Student: The target is dihydropteroate synthase from Bacillota.

Its sequence is: MKPSFLDIPDLETAREEIAKVGASPVSIKIMAPKAVFRVIKVYNLSPSAANILKQEMLSKGGEAAVGAQVVNCKQDKTDVILMGTLAQFRKVLKNLKIQPAGLSTLAKELEQLLTNSGTVL

The starting minibinder is: MDPIEILFAEIYALVEILAGKGEKKAKKAKFIYDNLTILFDYYMSKKANGDDPKSERAQKNWAKDLSDMKEYVKELIAS

Modelled complex:
Amino acid sequence: MKPSFLDIPDLETAREEIAKVGASPVSIKIMAPKAVFRVIKVYNLSPSAANILKQEMLSKGGEAAVGAQVVNCKQDKTDVILMGTLAQFRKVLKNLKIQPAGLSTLAKELEQLLTNSGTVL
Amino acid sequence: MDPIEILFAEIYALVEILAGKGEKKAKKAKFIYDNLTILFDYYMSKKANGDDPKSERAQKNWAKDLSDMKEYVKELIAS
Repeated sequence: MKPSFLDIPDLETAREEIAKVGASPVSIKIMAPKAVFRVIKVYNLSPSAANILKQEMLSKGGEAAVGAQVVNCKQDKTDVILMGTLAQFRKVLKNLKIQPAGLSTLAKELEQLLTNSGTVL
Repeated sequence: MDPIEILFAEIYALVEILAGKGEKKAKKAKFIYDNLTILFDYYMSKKANGDDPKSERAQKNWAKDLSDMKEYVKELIAS
């Protein structure tokens, strides 16, 4: 039993690799978005925007790296690194579209970025 | 009130104290107050909707971040 890495850059590749395992068509549809991982950097967020974005990512099972002194308001801006599966981002973007502090605009930009990278949202 | 709402209330009380400590500290208090209010509205809206299946993890993160903010405001008051 030798493990190996898979290189899964998009949903098409995810579906192909999962299909090789012999998963059913329903299982492939459900699992493929869970096999596509994205690391996205967002720039220059306010404390409230960064905190809300972090909370949305965490609540959906993803991660967000934020400036430790920004979420407590000691500093006024942070870059944020978002880490998650496409399935997690789908859930985050739905909720982010109704949030204040410029997050609805960010949600649209993230959706466009993810779509342009060969994913379907 | 749940523990996160208690933390919000505690920070609001500390921010009010900070606001009375002179012009520089009052400016910092306003910045914290404005951001805290956005966060509080978000928290209460999300709680009312009951739409977080991972609420334990989110609650832990809320507690950590708000506790850090509380300690920072206490530090500002004492400085």

Tutor: Every structure and every effect on binding here is a computer prediction, not a measurement.

Student: The first step is Y42→I/D52→P. Binder Y42, in helix 2, lies against target I52, Q55, E56 and Q99 and hydrogen-bonds to E56, while binder loop residue D52 grazes target S59. Is binding gained or reduced?

Tutor: Reduced sharply, the prediction says. No reliable bound arrangement emerges, so there are no new contacts to read, and this pair can't tell us which mutation is responsible.

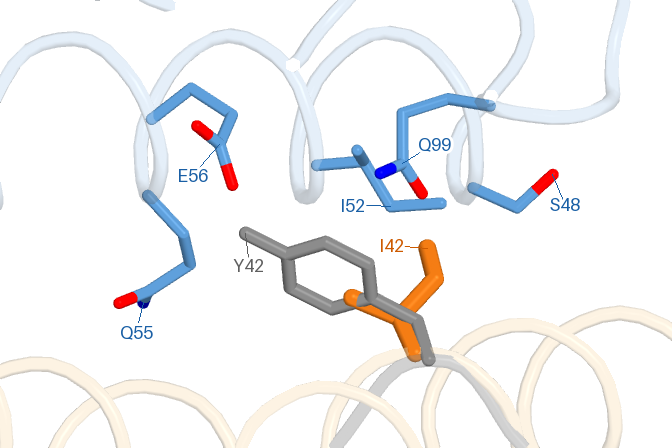
Y42→I overlaid on the earlier design's pose, with the old side chain gray, the new one orange, and target residues including I52, Q55 and E56 blue. Each close-up shows one of several predicted models, with close polar atoms joined by dashes; some don't hold up in repeat predictions, and the text doesn't count them.

Student: Should I worry about Y42→M alone, which replaces that same tyrosine?

Tutor: Yes, binding is predicted to worsen greatly, again without a dependable pose. Methionine is hydrophobic, but this site probably needs tyrosine's broad ring, its hydroxyl, or both.

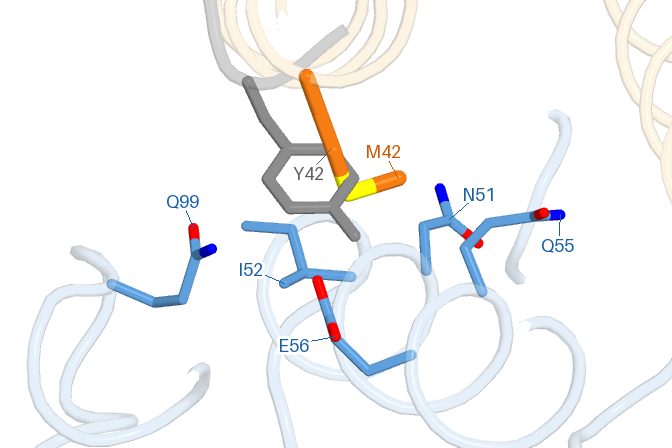
Y42→M beside target I52, Q55, E56 and Q99.

Student: Binder I38 in helix 2 touches target S48, and binder A58 in helix 3 just reaches target Q55. Would I38→V/A58→V hold on more firmly?

Tutor: No, about as firmly as before in the model. Binder V38 still meets target S48, V58 rests on target S59, and binder R57 gains hydrogen bonds to the backbone of target L58 and G62. These additions bring no evident benefit, so we keep the starting design.

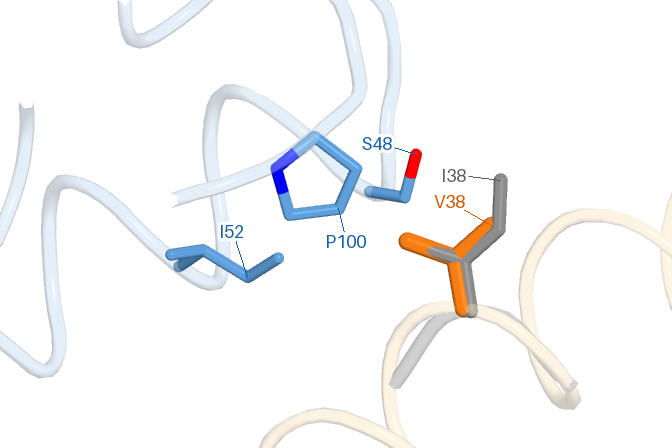
I38→V near target S48, I52 and P100.

Student: Binder R57, in helix 3, forms a salt bridge with target E63. Is binding gained or reduced with R57→L?

Tutor: Neither; predicted binding is essentially unchanged. Leucine makes no lasting target contact, which suggests the bridge is dispensable. Exposed charges often gain little by pairing, since water already stabilizes them.

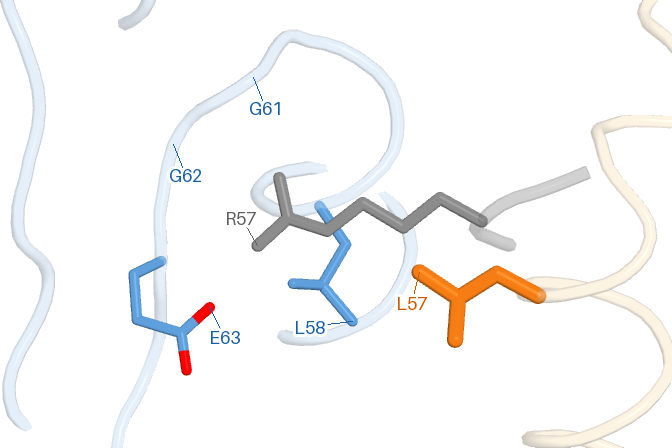
R57→L near target L58 and E63.

Student: Binder W62, in helix 3, presses against target Q55 and hydrogen-bonds to it. Should I worry about W62→L?

Tutor: No, it should greatly enhance predicted binding, and this becomes the best design so far. L62 keeps the packing without the hydrogen bond. Binder A58 now touches target L58 and S59 and bonds through its backbone to target Q55, though binder L39 leaves target S48. The smaller side chain may let helix 3 settle more comfortably.

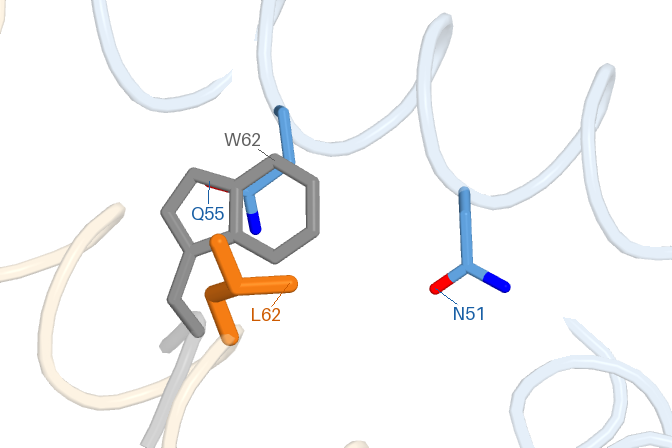
W62→L beside target N51 and Q55.

Student: In that design, binder Y42 keeps its contacts, and N61 in helix 3 touches target K54 and L58 and hydrogen-bonds to target Q55. Would Y42→T/N61→Y grip more firmly?

Tutor: No, much less firmly, as modelled. T42 retains only target I52, and Y61 keeps the packing but loses the bond. Binder I38 gains target P100, while binder K46 loses its bond to target S59. Losing Y42 is a plausible cause, given Y42→M, but either mutation could contribute.

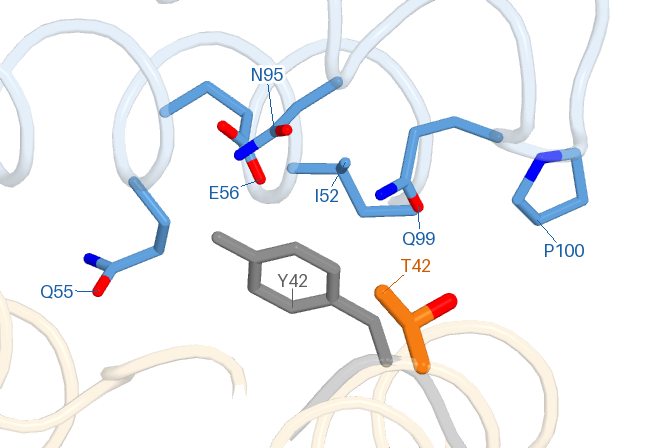
Y42→T near target I52, Q55, E56 and Q99.

Student: Binder N35, in helix 2, nestles against target P47, S48 and C73, hydrogen-bonding to S48's side chain and backbone. Binder M69, in helix 3, touches target N72. Is binding gained or reduced with N35→W/M69→L?

Tutor: Greatly reduced, by prediction. W35 meets target P47, S48 and N51 but makes neither bond, L69 only brushes target V71, and binder L39 loses target N51. Tryptophan may be too bulky for this polar spot, though its effect isn't isolated.

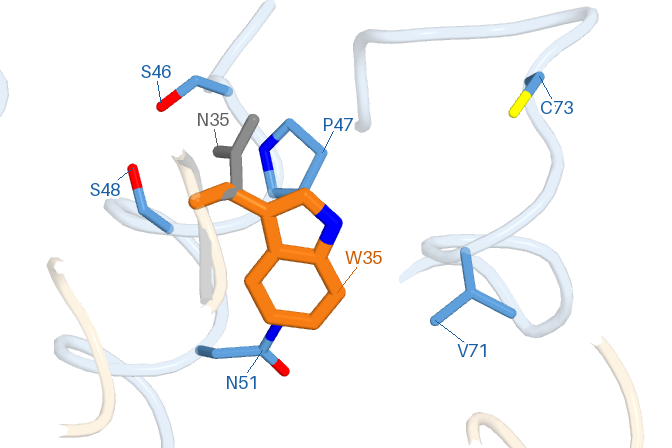
N35→W among target P47, S48, N51 and C73.

Student: Is N35→I alone, at that same spot beside target S48, cause for worry?

Tutor: Yes, binding is predicted to be far worse. Isoleucine touches target P47 and C73 but has no polar group to offer S48. Target C73 also trades contact with binder F31 for binder M69. The missing hydrogen bonds are the likeliest explanation.

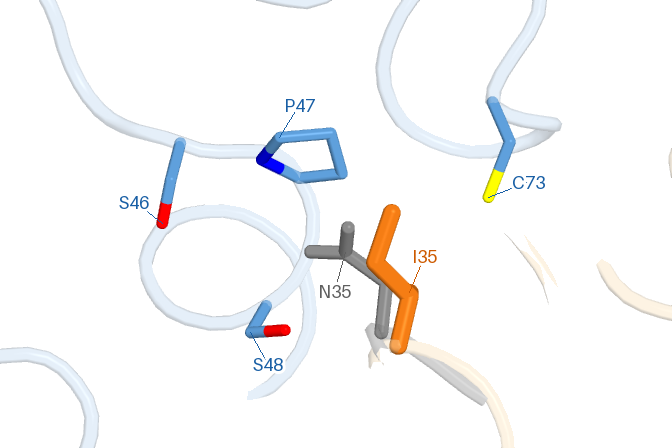
N35→I beside target P47, S48 and C73.

Student: Binder E5, in helix 1, has no consistent contact with the target. Would E5→Q make the hold firmer?

Tutor: No, the expected hold is about the same, probably because Q5 also stays clear of the target. Binder K46 loses its hydrogen bond to target S59 at no apparent cost.

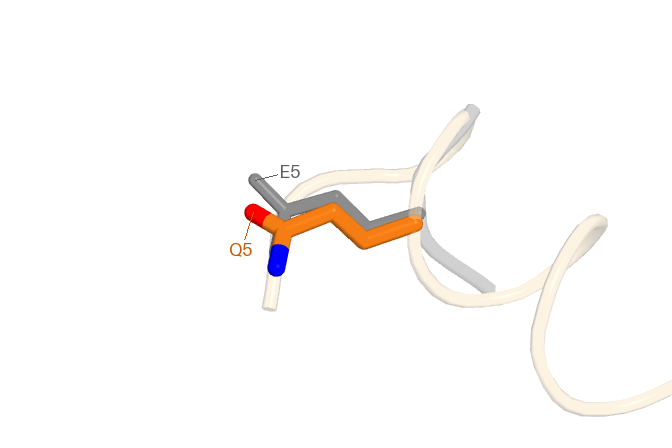
E5→Q, with no target residue close enough to draw.

Student: Binder L39, in helix 2, leans on target N51. Is binding gained or reduced with L39→E?

Tutor: Reduced, and the computed loss is large, even though E39 keeps that contact and adds a hydrogen bond to N51. Binder R57 and Y72 gain packing, but binder K46 and A58 lose hydrogen bonds. Partly burying a charge may cost more than the new bond repays.

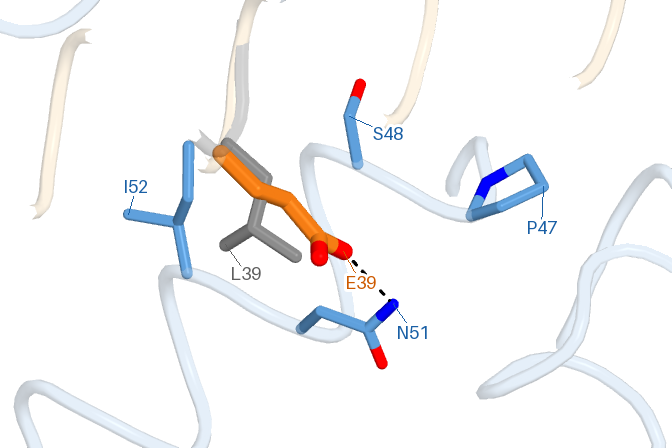
L39→E near target S48, N51 and I52.

Student: N35→Y/D65→I replaces the asparagine bonded to target S48 and a helix 3 aspartate resting on target V71. Should I be worried?

Tutor: Yes, predicted binding falls steeply. Y35 hydrogen-bonds to target N51 and the V71 backbone instead of S48, and I65 touches target N51 and V71. Binder F31, A58 and M69 each lose some packing. The new bonds may be poor substitutes for those to S48, although I65 could share the blame.

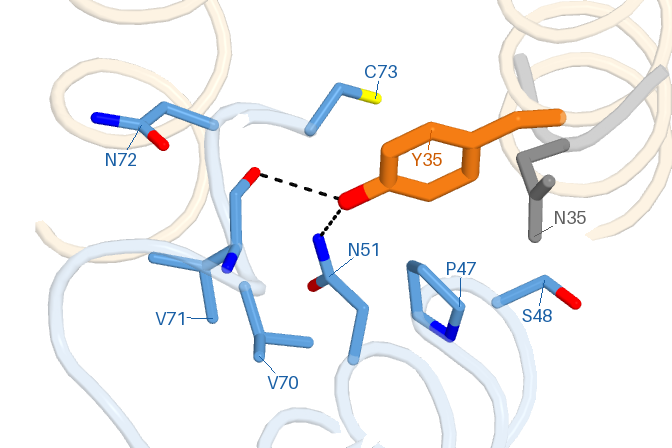
N35→Y among target S48, N51, V71 and C73.

Student: The best design so far still carries only W62→L. There, neither binder S45 in helix 2 nor binder K54 in the loop steadily touches the target. Would S45→R/K54→L hold on more firmly?

Tutor: Yes, more firmly in the prediction, and both mutations carry forward. R45 hydrogen-bonds to target Q99, and L54 skims target Q55 and S59. Binder D52 now forms a salt bridge with target K60 and a hydrogen bond with target N95, despite nearing the negative target E56. These gains may outweigh the hydrogen bonds that binder K46 and A58 lose, but neither mutation can be credited alone.

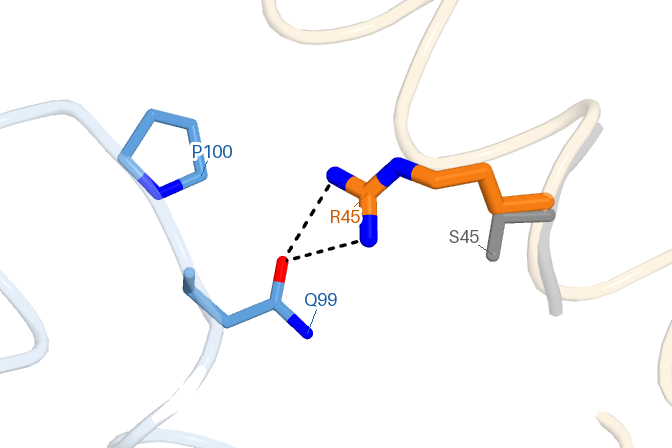
S45→R beside target Q99 and P100.

Student: With binder D52 engaged that way and M69 against target N72, is binding gained or reduced with D52→L/M69→S?

Tutor: Heavily reduced, in the model. S69 still touches target N72, but L52 has no stable partner, and binder S55 and A58 lose contacts too. Losing the loop's polar links is a reasonable guess, though the smaller residue at 69 may also matter.

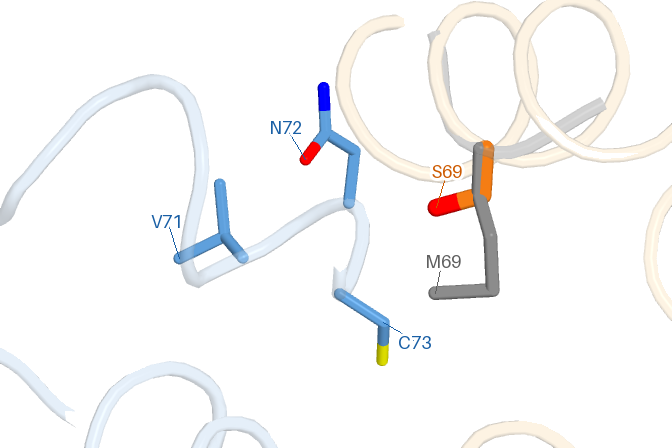
M69→S near target V71, N72 and C73.

Student: Binder D65 still rests on target V71. Should I worry about D65→N?

Tutor: No, it is expected to enhance binding, and it joins the best design so far. N65 keeps that contact and hydrogen-bonds to target N51, while binder L62, D68 and M69 gain packing against target Q55, N72 and C73, respectively. A neutral amide, able to donate hydrogen bonds as well as accept them, seems to suit this spot.

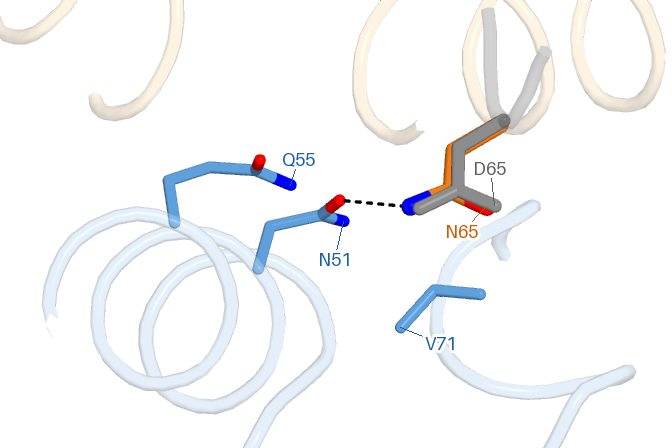
D65→N beside target N51, Q55 and V71.

Student: Binder R45 hydrogen-bonds to target Q99. Would R45→Y give a firmer grip?

Tutor: No, the modelled grip is about as firm as before. Tyrosine lies against target I98 instead, perhaps trading the bond for comparable packing. R45 stays.

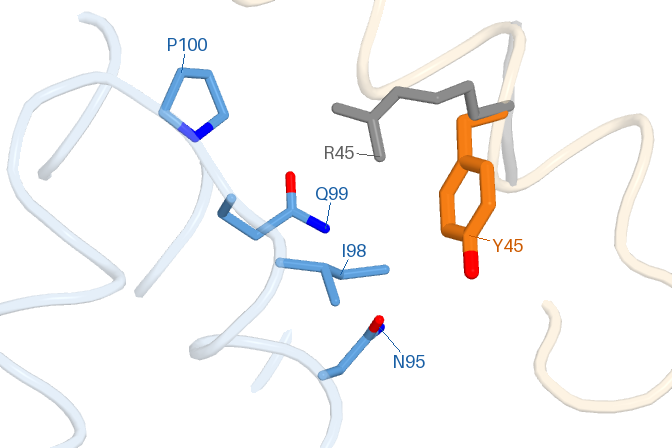
R45→Y near target I98 and Q99.

Student: Binder M69 now touches target N72 and C73. Is binding gained or reduced with M69→W?

Tutor: Neither; it's predicted to stay much the same. Tryptophan meets the same residues, suggesting there is room for bulk but no reward for it. M69 stays.

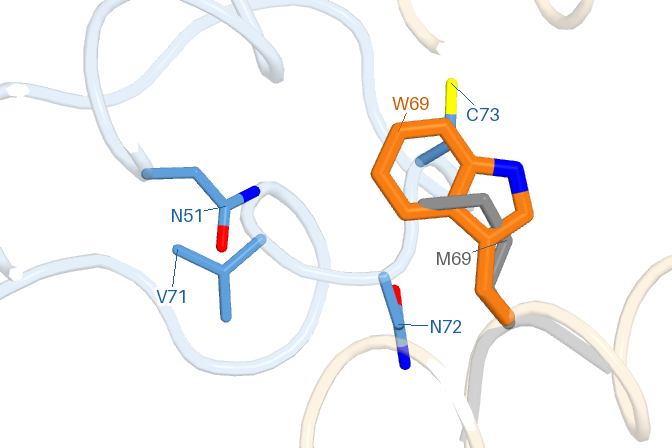
M69→W beside target N72 and C73.

Student: Which design ranks best overall?

Tutor: The one with S45→R/K54→L/W62→L/D65→N, predicted to bind far better than the start, with a confidently modelled interface.

Its sequence is: MDPIEILFAEIYALVEILAGKGEKKAKKAKFIYDNLTILFDYYMRKKANGDDPLSERAQKNLAKNLSDMKEYVKELIAS

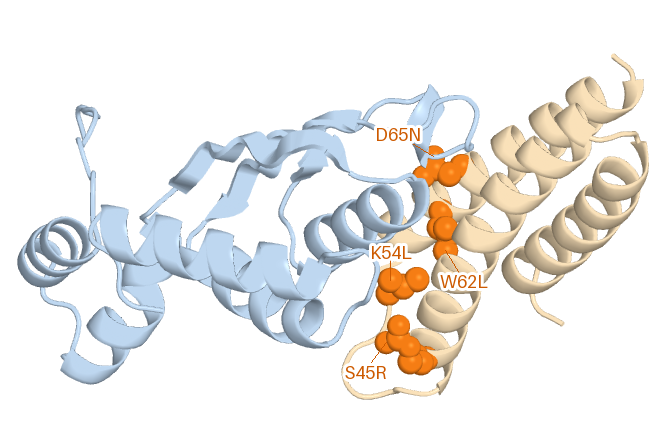
The final complex, with the target pale blue, the binder pale orange, and side chains that differ from the start as orange spheres.

Student: So what does this target want from a binder?

Tutor: On helix 2, the predictions favor tyrosine at 42, spanning target I52, Q55, E56 and Q99, asparagine at 35, bonded to target S48, and leucine at 39. On helix 3, they prefer leucine to tryptophan at 62, against target Q55, and neutral asparagine to aspartate at 65, beside target N51. They also favor binder R45 with L54, and D52 reaching target K60 and N95, though that evidence comes from paired mutations.

Binder positions 5, 45, 57 and 69 each tolerate at least one substitution. The predictions argue against removing the tyrosine at 42, giving up the hydrogen bonds to target S48, or putting a negative charge at 39, even when the replacement makes a new contact.